An antibody against this site on the HTH-type transcriptional regulator YodB, from Actinomycetes, has to fit a largely helical surface rich in arginine. Long charged side chains need polar partners at their tips and nonpolar cover along their stems, and they lie among acidic, aromatic and small polar residues with different needs.

The target sequence is: MDSIHDDTCPRFEDTLELVGRRWTGSVLQAAGRGARRFGEYRAMIDGISDRLLSQRLKELEAAGLIERTVIPSTPVQIRYQLAPDGRALVDALVPLAQWSMRRSST

The starting antibody Fv is: VH: QVQLVQSGAEVKKPGASVKVSCKASGYNIGDYGLNWMRQAPGQGLEWMGWIDLYVDMATYADKFQGRVTFTLDTSISTAYMELSRLRSDDTAVYYCARDDLLFTGVIIAKWGQGTLVTVSS VL: DVVMTQSPLSLPVTLGQPASISCRSSQSLVDDYGFTLLHWYLQKPGQSPQLLIYLASNLDWGVPDRFSGSGSGTDFTLKISRVEAEDVGVYYCMQDLKSPDTFGQGTKLEIK

Backbone model:
């Protein structure tokens, strides 16, 4: 990550605000590990409420990082999977996650 | 401008069902989670559950599981709570309440006026 | 279920005097990010409940600053520095960290 410049600061700050929200990193990680249905996310994210999980998925869809797909079956199936930009973001966060783990291992 | 207007009081016999409506205005009812609570006469508040159309889920408190159903009709901006196999201890004021968004989370903040359901023989 | 226990259940107060309401939870209400998921509601006579304080200590918009909330973990306090006639009603603490959401029994504040 060798090009954070002054002219990109507003977009970078918006990204940090989004990913820094409570549980957002956990939702993105679950999506990166293959979660698609709401129950799969809930099972992978210990302690998140249904209310907050719904809100985080909604925010990530609005940001173009997760794609919501409605399959009109009986019962209706809804899936939430990483969009291409979401996959790129998850991949970009790996070095940050590794750095964070090294700090907290004391 | 956000308002939740509930249906009028009802009197029911034991074993019947009741369906309480909650009409939303000032926002799109499908965009926010909606909670249902009740309050027996002289008693405290009890959370019955939550419905959210974005995730197409309803969650019911264990006490009400199997007796309560939440639905939404977005075409008329109205939510419904149906409680079946009524008993006298289901006599209460029933409230709908919308989730509001905060910087740090989600909170129950905007309440309907309440609907008295009386169950008596 | 998380049990929320309020005390006192009845609180007669002289107008203009302070009031204090205690709430205790059966388990910690602190989430993984350090936020305390404890909220306070006031139900005035004949009205539906209204939010007063969220996340233990934050006043909702329009709530007078004579109200304050404090506490962390399992022990919480709502204080009114000078009780006014409009403060009469039933005060509830509520947690939404663990499903189901649960309320305290309520504290009825009255002017004596």
């Amino acid at each position: 990550m060798d090009s954070i410049h002054d002219d990109t600061c507003p977009r970078f700050e918006d990204t940090l605000e989004l990913v820094g929200r409570r549980w957002t990193g956990s939702v993105l990680q679950a999506a990166g590990r293959g979660a698609r249905r709401f129950g799969e996310y809930r099972a992978m994210i210990d302690g998140i409420s249904d209310r907050l999980l719904s809100q985080r998925l909604k925010e990530l869809e609005a940001a173009g990082l997760i794609e919501r797909t409605v399959i009109p079956s009986t019962p209706v199936q809804i899936r939430y999977q990483l969009a291409p930009d979401g996959r790129a973001l998850v991949d970009a966060l790996v070095p940050l996650a590794q750095w964070s783990m090294r700090r907290s291992s004391t | 401008q956000v308002q939740l207007v509930q249906s009028g009081a009802e009197v029911k016999k034991p074993g019947a069902s009741v369906k309480v409506s909650c009409k939303a205005s000032g926002y799109n009812i499908g965009d926010y989670g909606l909670n249902w609570m009740r309050q027996a006469p002289g008693q405290g508040l009890e959370w019955m559950g939550w419905i959210d159309l974005y995730v197409d889920m309803a969650t019911y408190a264990d006490k009400f599981q199997g007796r309560v159903t939440f639905t939404l009709d977005t075409s008329i901006s109205t939510a419904y709570m149906e409680l079946s196999r009524l008993r006298s201890d289901d006599t209460a004021v029933y409230y709908c309440a919308r989730d509001d968004l905060l910087f740090t989370g989600v909170i129950i903040a905007k309440w309907g006026q309440g609907t008295l359901v009386t169950v008596s023989s | 279920d998380v049990v929320m226990t309020q005390s006192p259940l009845s609180l007669p107060v002289t107008l203009g005097q302070p009031a204090s309401i205690s709430c205790r939870s059966s388990q910690s209400l602190v989430d993984d990010y350090g936020f305390t998921l404890l909220h306070w509601y006031l139900q005035k006579p004949g009205q539906s409940p209204q939010l007063l304080i969220y996340l233990a200590s934050n006043l909702d918009w329009g709530v007078p600053d004579r109200f304050s909330g404090s506490g962390s973990g399992t022990d919480f306090t709502l204080k009114i520095s000078r009780v006014e006639a409009e403060d009469v009603g039933v005060y509830y603490c509520m947690q939404d960290l663990k499903s189901p959401d649960t309320f305290g029994q309520g504290t009825k504040l009255e002017i004596k």

All structures and effects here come from a predictive model rather than measurement, and real binding may differ. Binder residues carry H: or L: for the heavy or light chain, target residues have no prefix, and numbering is sequential along each chain. The starting design is the first running best.

Our model estimates that H:V55W diminishes binding. H:Val55, in CDR-H2, rests against Phe38 and Ser54 of the target. The tryptophan variant cannot be placed reliably, so crowding by the large ring is only a possible explanation.

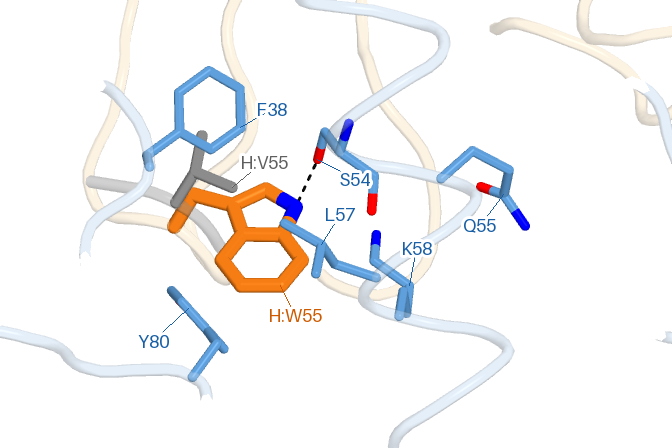
H:V55W near Phe38 and Ser54, with the old side chain in gray, the new one in orange and target residues in blue. Only one of the repeated predictions is pictured each time, with dashes for its possible hydrogen bonds; the description keeps to bonds found in a majority of the models.

With the running best as the baseline, H:Y54F lowers predicted affinity. H:Tyr54, also in CDR-H2, lies against Leu57, Lys58, Arg68 and Tyr80, and hydrogen bonds to Glu61 and the backbone of Leu57 and Lys58. The variant's pose is uncertain, but phenylalanine lacks the hydroxyl those bonds require.

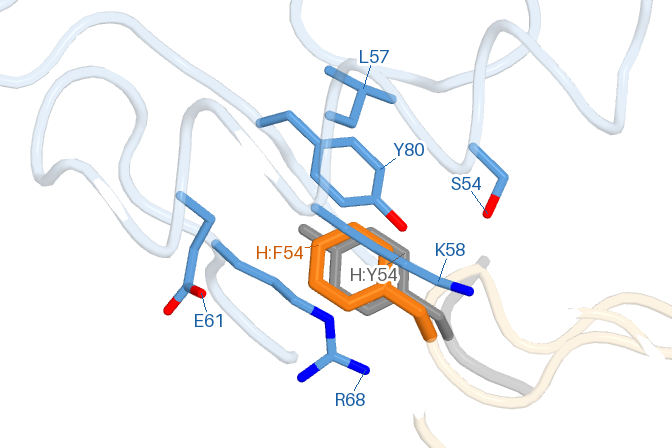
H:Y54F with Leu57, Lys58, Glu61, Arg68 and Tyr80.

As a variant of the running best, H:V55Q is predicted to be a weaker binder. No dependable structure shows why, though a longer, polar side chain plausibly covers Phe38 less well than valine.

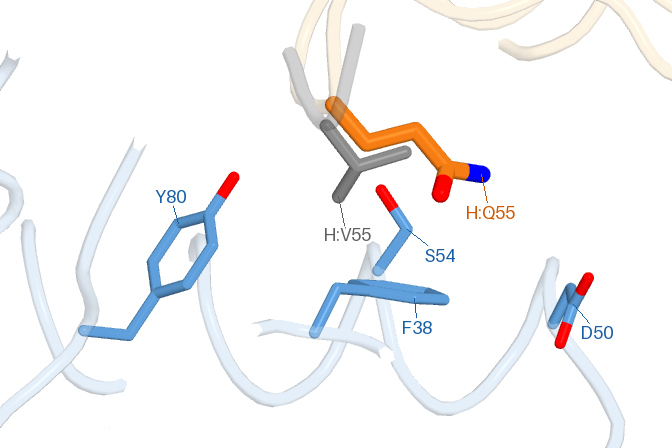
H:V55Q with Phe38, Asp50 and Ser54.

The model estimates that H:V55D weakens binding, and it leaves the geometry unresolved. Aspartate is close to valine in size but would bring a charge beside Phe38. Together, the three replacements suggest that this position needs to be both compact and nonpolar.

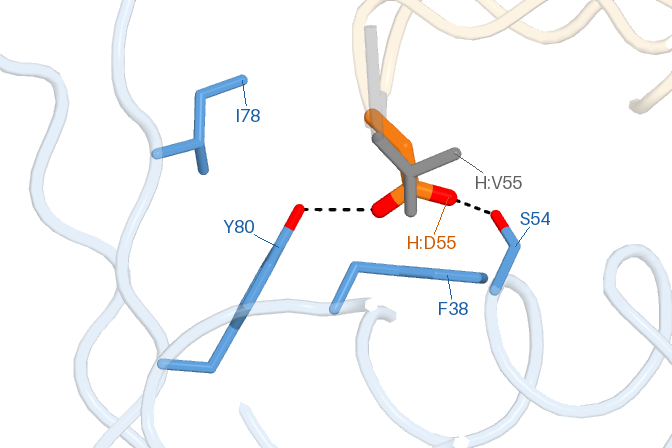
H:V55D with Phe38, Ser54, Ile78 and Tyr80.

Against the running best, L:D32R raises predicted affinity. In CDR-L1, the aspartate leans on Trp23. Arginine keeps that contact and adds a hydrogen bond to Ser26, probably through its longer reach, although the reversed charge may also contribute. The mutation is carried forward.

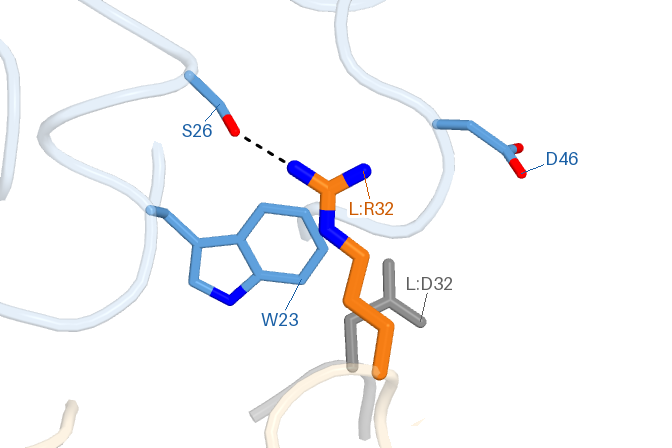
L:D32R with Trp23, Ser26 and Asp46.

As a variant of the new running best, H:Y54D is expected to be a far weaker binder. The model settles on no trustworthy pose. A short carboxylate presumably cannot replace the ring's broad packing, and it may repel Glu61, the tyrosine's hydrogen-bond partner.

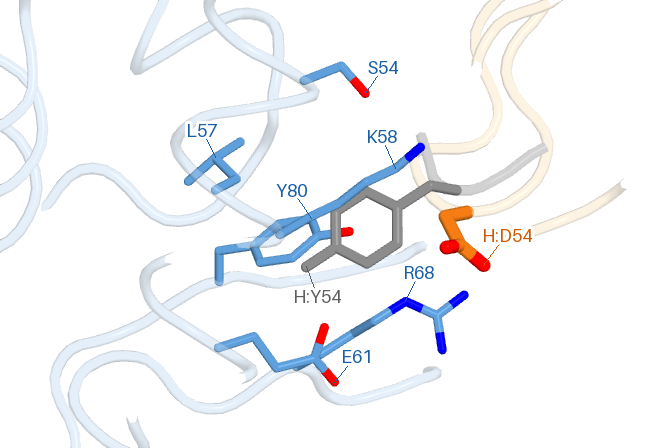
H:Y54D with Leu57, Lys58, Glu61 and Arg68.

Our model estimates that L:F35T boosts binding. Phenylalanine at this CDR-L1 position only lies against Arg22, whereas threonine both touches it and hydrogen bonds to it. A polar partner for the arginine apparently outweighs the loss of a hydrogen bond from L:Tyr33 to the Trp23 backbone. L:F35T joins L:D32R in the running best.

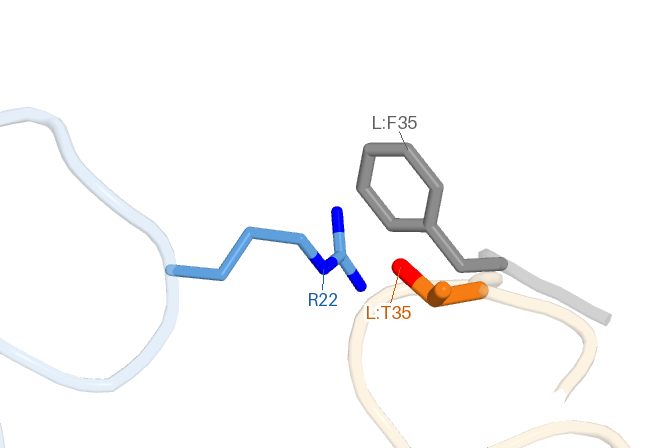
L:F35T beside Arg22.

With that design as the baseline, H:L101V leaves predicted affinity about where it is. Leucine and valine both contact Gln55 from CDR-H3, so the shorter side chain seems sufficient. L:Thr35 loses its packing against Arg22 at no evident cost. Leucine stays.

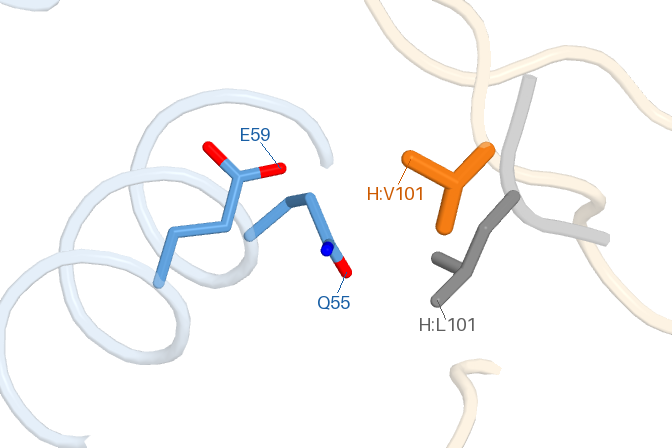
H:L101V with Gln55 and Glu59.

As a variant of the running best, H:T104G is predicted to be a stronger binder. This CDR-H3 threonine only grazes Arg56, while glycine hydrogen bonds to it through the backbone. Removing a branched side chain may let the loop bend or approach more closely. H:Asp99 stops packing against Arg51 but keeps its salt bridge, and H:T104G is carried forward.

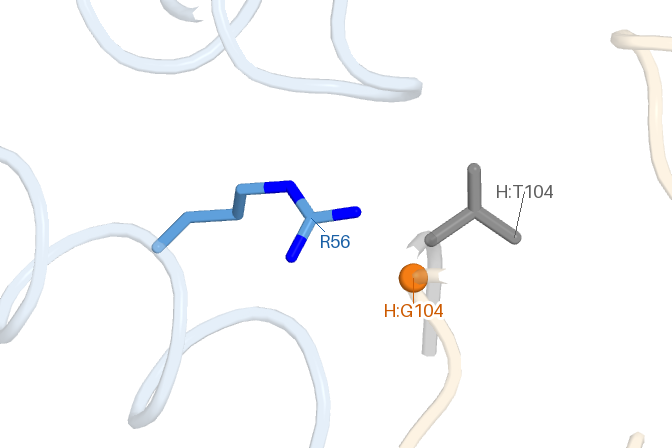
H:T104G beside Arg56.

The model estimates that H:L101V, now alongside H:Gly104, does not appreciably change binding. Valine again preserves the contact with Gln55, and added packing between H:Tyr54 and Glu61 brings no clear benefit. The running best retains leucine.

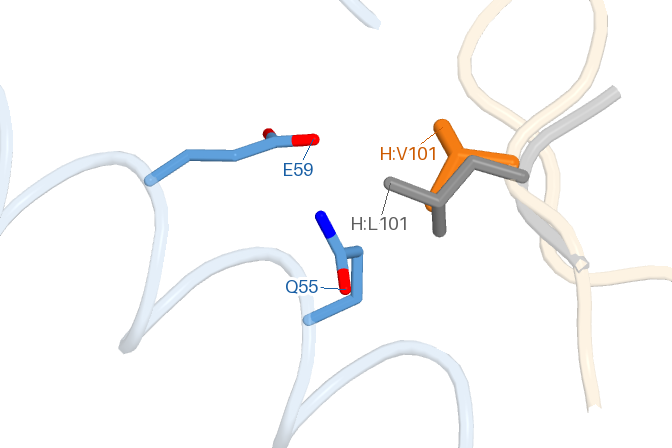
H:L101V near Gln55 and Glu59.

Relative to the running best, H:D52L sharply lowers predicted affinity. H:Asp52 hydrogen bonds to Ser54 from CDR-H2, which a leucine side chain cannot do. The variant has no reliable pose, so it is unclear whether that bond explains the whole loss or the aspartate also supports the loop's shape.

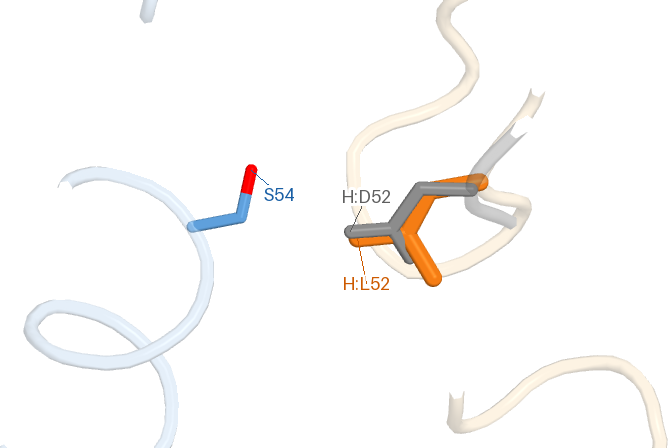
H:D52L beside Ser54.

As a variant of the running best, H:Y54V is modelled as a far weaker binder. Its backbone still hydrogen bonds to Arg68 and Tyr80, but valine packs only against Lys58, and the bonds to Leu57 and Glu61 disappear. The light chain also loses the L:Asp31 salt bridge and L:Thr35 packing at Arg22. New contacts, from H:Trp50 to Ser54, H:Asp52 to Lys58 and H:Asp56 to Ile78, evidently do not compensate.

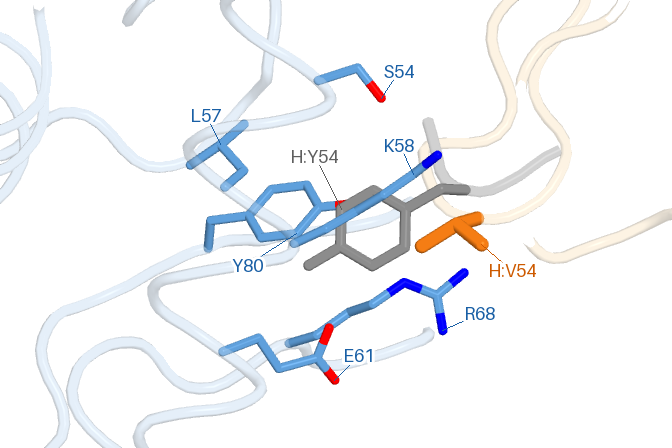
H:Y54V with Leu57, Lys58, Glu61, Arg68 and Tyr80.

Our model estimates that H:Y54F diminishes binding in the current running best, and this time the contacts can be read. The ring sits against Leu57, Lys58, Glu61, Arg68 and Tyr80 with its backbone bonds intact, but the hydroxyl's bonds to Glu61 and the Leu57 backbone are gone. The loss is smaller than with valine or aspartate, suggesting that ring and hydroxyl each contribute.

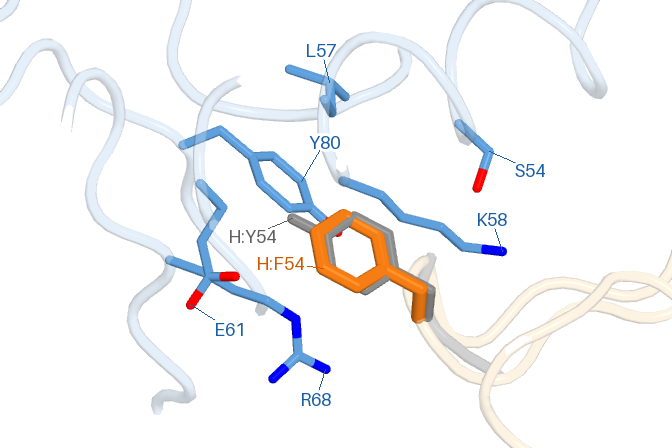
H:Y54F among Leu57, Lys58, Glu61, Arg68 and Tyr80.

With the running best as the baseline, L:T35V keeps predicted affinity roughly level. Valine stays against Arg22 without the hydrogen bond, while L:Tyr33 regains its bond to the Trp23 backbone and H:Tyr54 adds packing against Glu61. These changes may offset one another, or the earlier gain over phenylalanine may owe more to a small branched shape than to polarity. Threonine is kept.

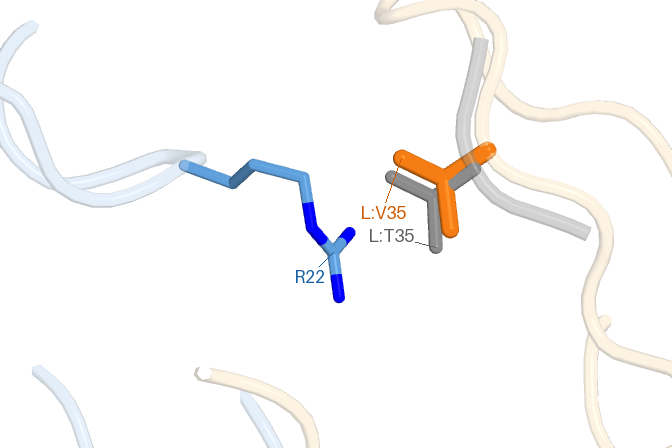
L:T35V beside Arg22.

As a variant of the running best, H:V106W is predicted to bind far more weakly. H:Val106, in CDR-H3, fits against Arg51 and Gln55. Tryptophan is probably too large for that space, although the model offers no credible arrangement to inspect.

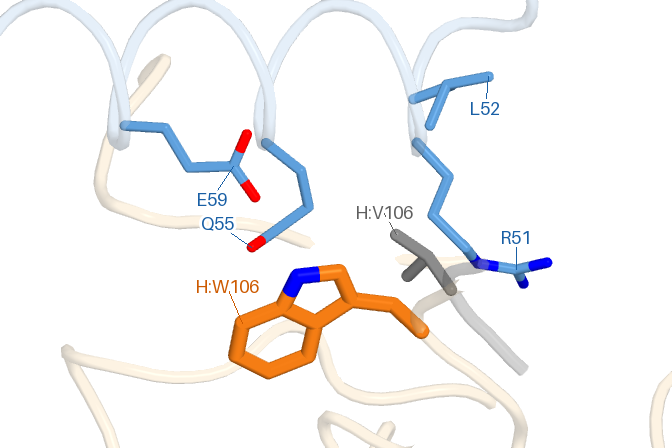
H:V106W with Arg51, Leu52, Gln55 and Glu59.

The model estimates that H:V106F greatly diminishes binding. Phenylalanine still touches Arg51 and Gln55, and the only contact lost is between L:Asp31 and Trp23, which hardly explains so large a drop. With both aromatics faring badly, a size limit is the likeliest reading.

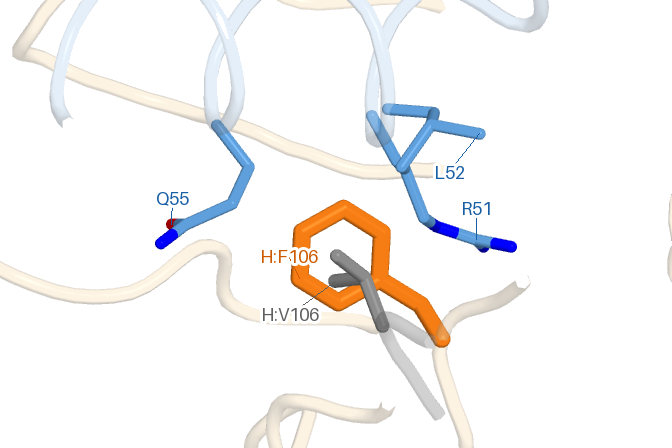
H:V106F with Arg51, Leu52 and Gln55.

Compared with the running best, L:D101N holds predicted affinity near baseline. The CDR-L3 salt bridge to Arg51 gives way to a marginal contact, and H:Asn35 loses its hydrogen bond to the same arginine. However, H:Asp99 keeps its salt bridge, the H:Val106 backbone gains a bond to Arg51, and H:Trp50 and H:Tyr54 add packing against Ser54 and Glu61, respectively. This rearrangement may absorb the loss. The mutation is not carried forward.

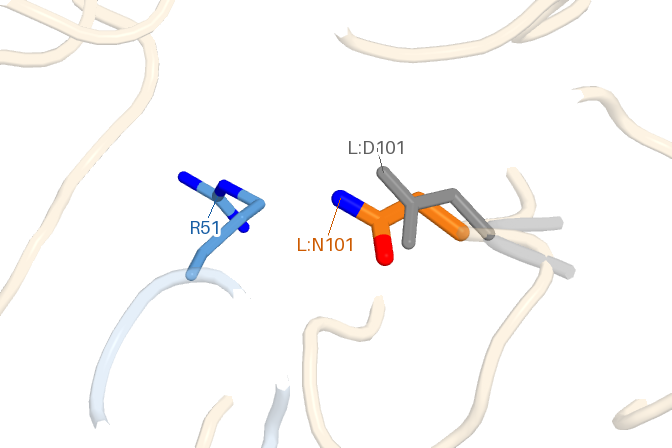
L:D101N beside Arg51.

The best design overall combines L:D32R, L:F35T and H:T104G. It is predicted to bind far better than the start, and its interface is modelled with confidence.

Its sequence is: VH: QVQLVQSGAEVKKPGASVKVSCKASGYNIGDYGLNWMRQAPGQGLEWMGWIDLYVDMATYADKFQGRVTFTLDTSISTAYMELSRLRSDDTAVYYCARDDLLFGGVIIAKWGQGTLVTVSS VL: DVVMTQSPLSLPVTLGQPASISCRSSQSLVDRYGTTLLHWYLQKPGQSPQLLIYLASNLDWGVPDRFSGSGSGTDFTLKISRVEAEDVGVYYCMQDLKSPDTFGQGTKLEIK

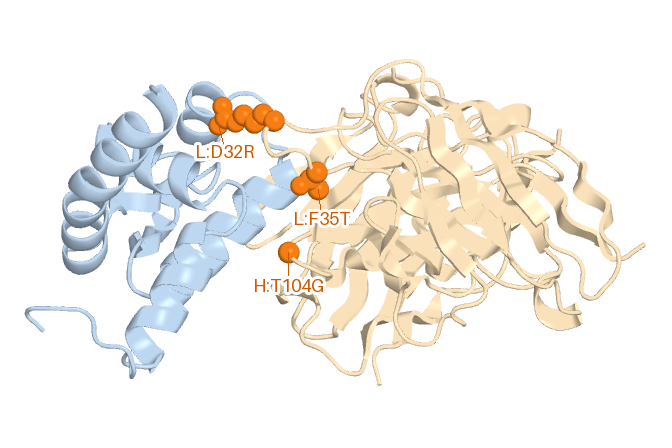
The whole final complex, with the target in pale blue, the binder in pale orange and the side chains that differ from the start as orange spheres.

The predictions favor a binder anchored by CDR-H2. That means tyrosine at H:54, with its ring against Leu57, Lys58, Arg68 and Tyr80 and its hydroxyl reaching Glu61, together with aspartate at H:52 for Ser54 and a compact nonpolar residue at H:55 for Phe38. In CDR-H3, they favor valine at H:106 against Arg51 and Gln55, and glycine at H:104, whose backbone meets Arg56. In CDR-L1, they favor arginine at L:32 for Trp23 and Ser26, and a small branched residue, threonine or valine, at L:35 beside Arg22.

There is latitude at H:101, where leucine and valine perform alike, and at L:101, where asparagine is tolerated with H:Asp99 still paired to Arg51. The changes expected to weaken binding, and so to avoid, are aromatic bulk at H:106, a bulky, polar or charged residue at H:55, leucine at H:52, and loss of either the ring or the hydroxyl of H:Tyr54.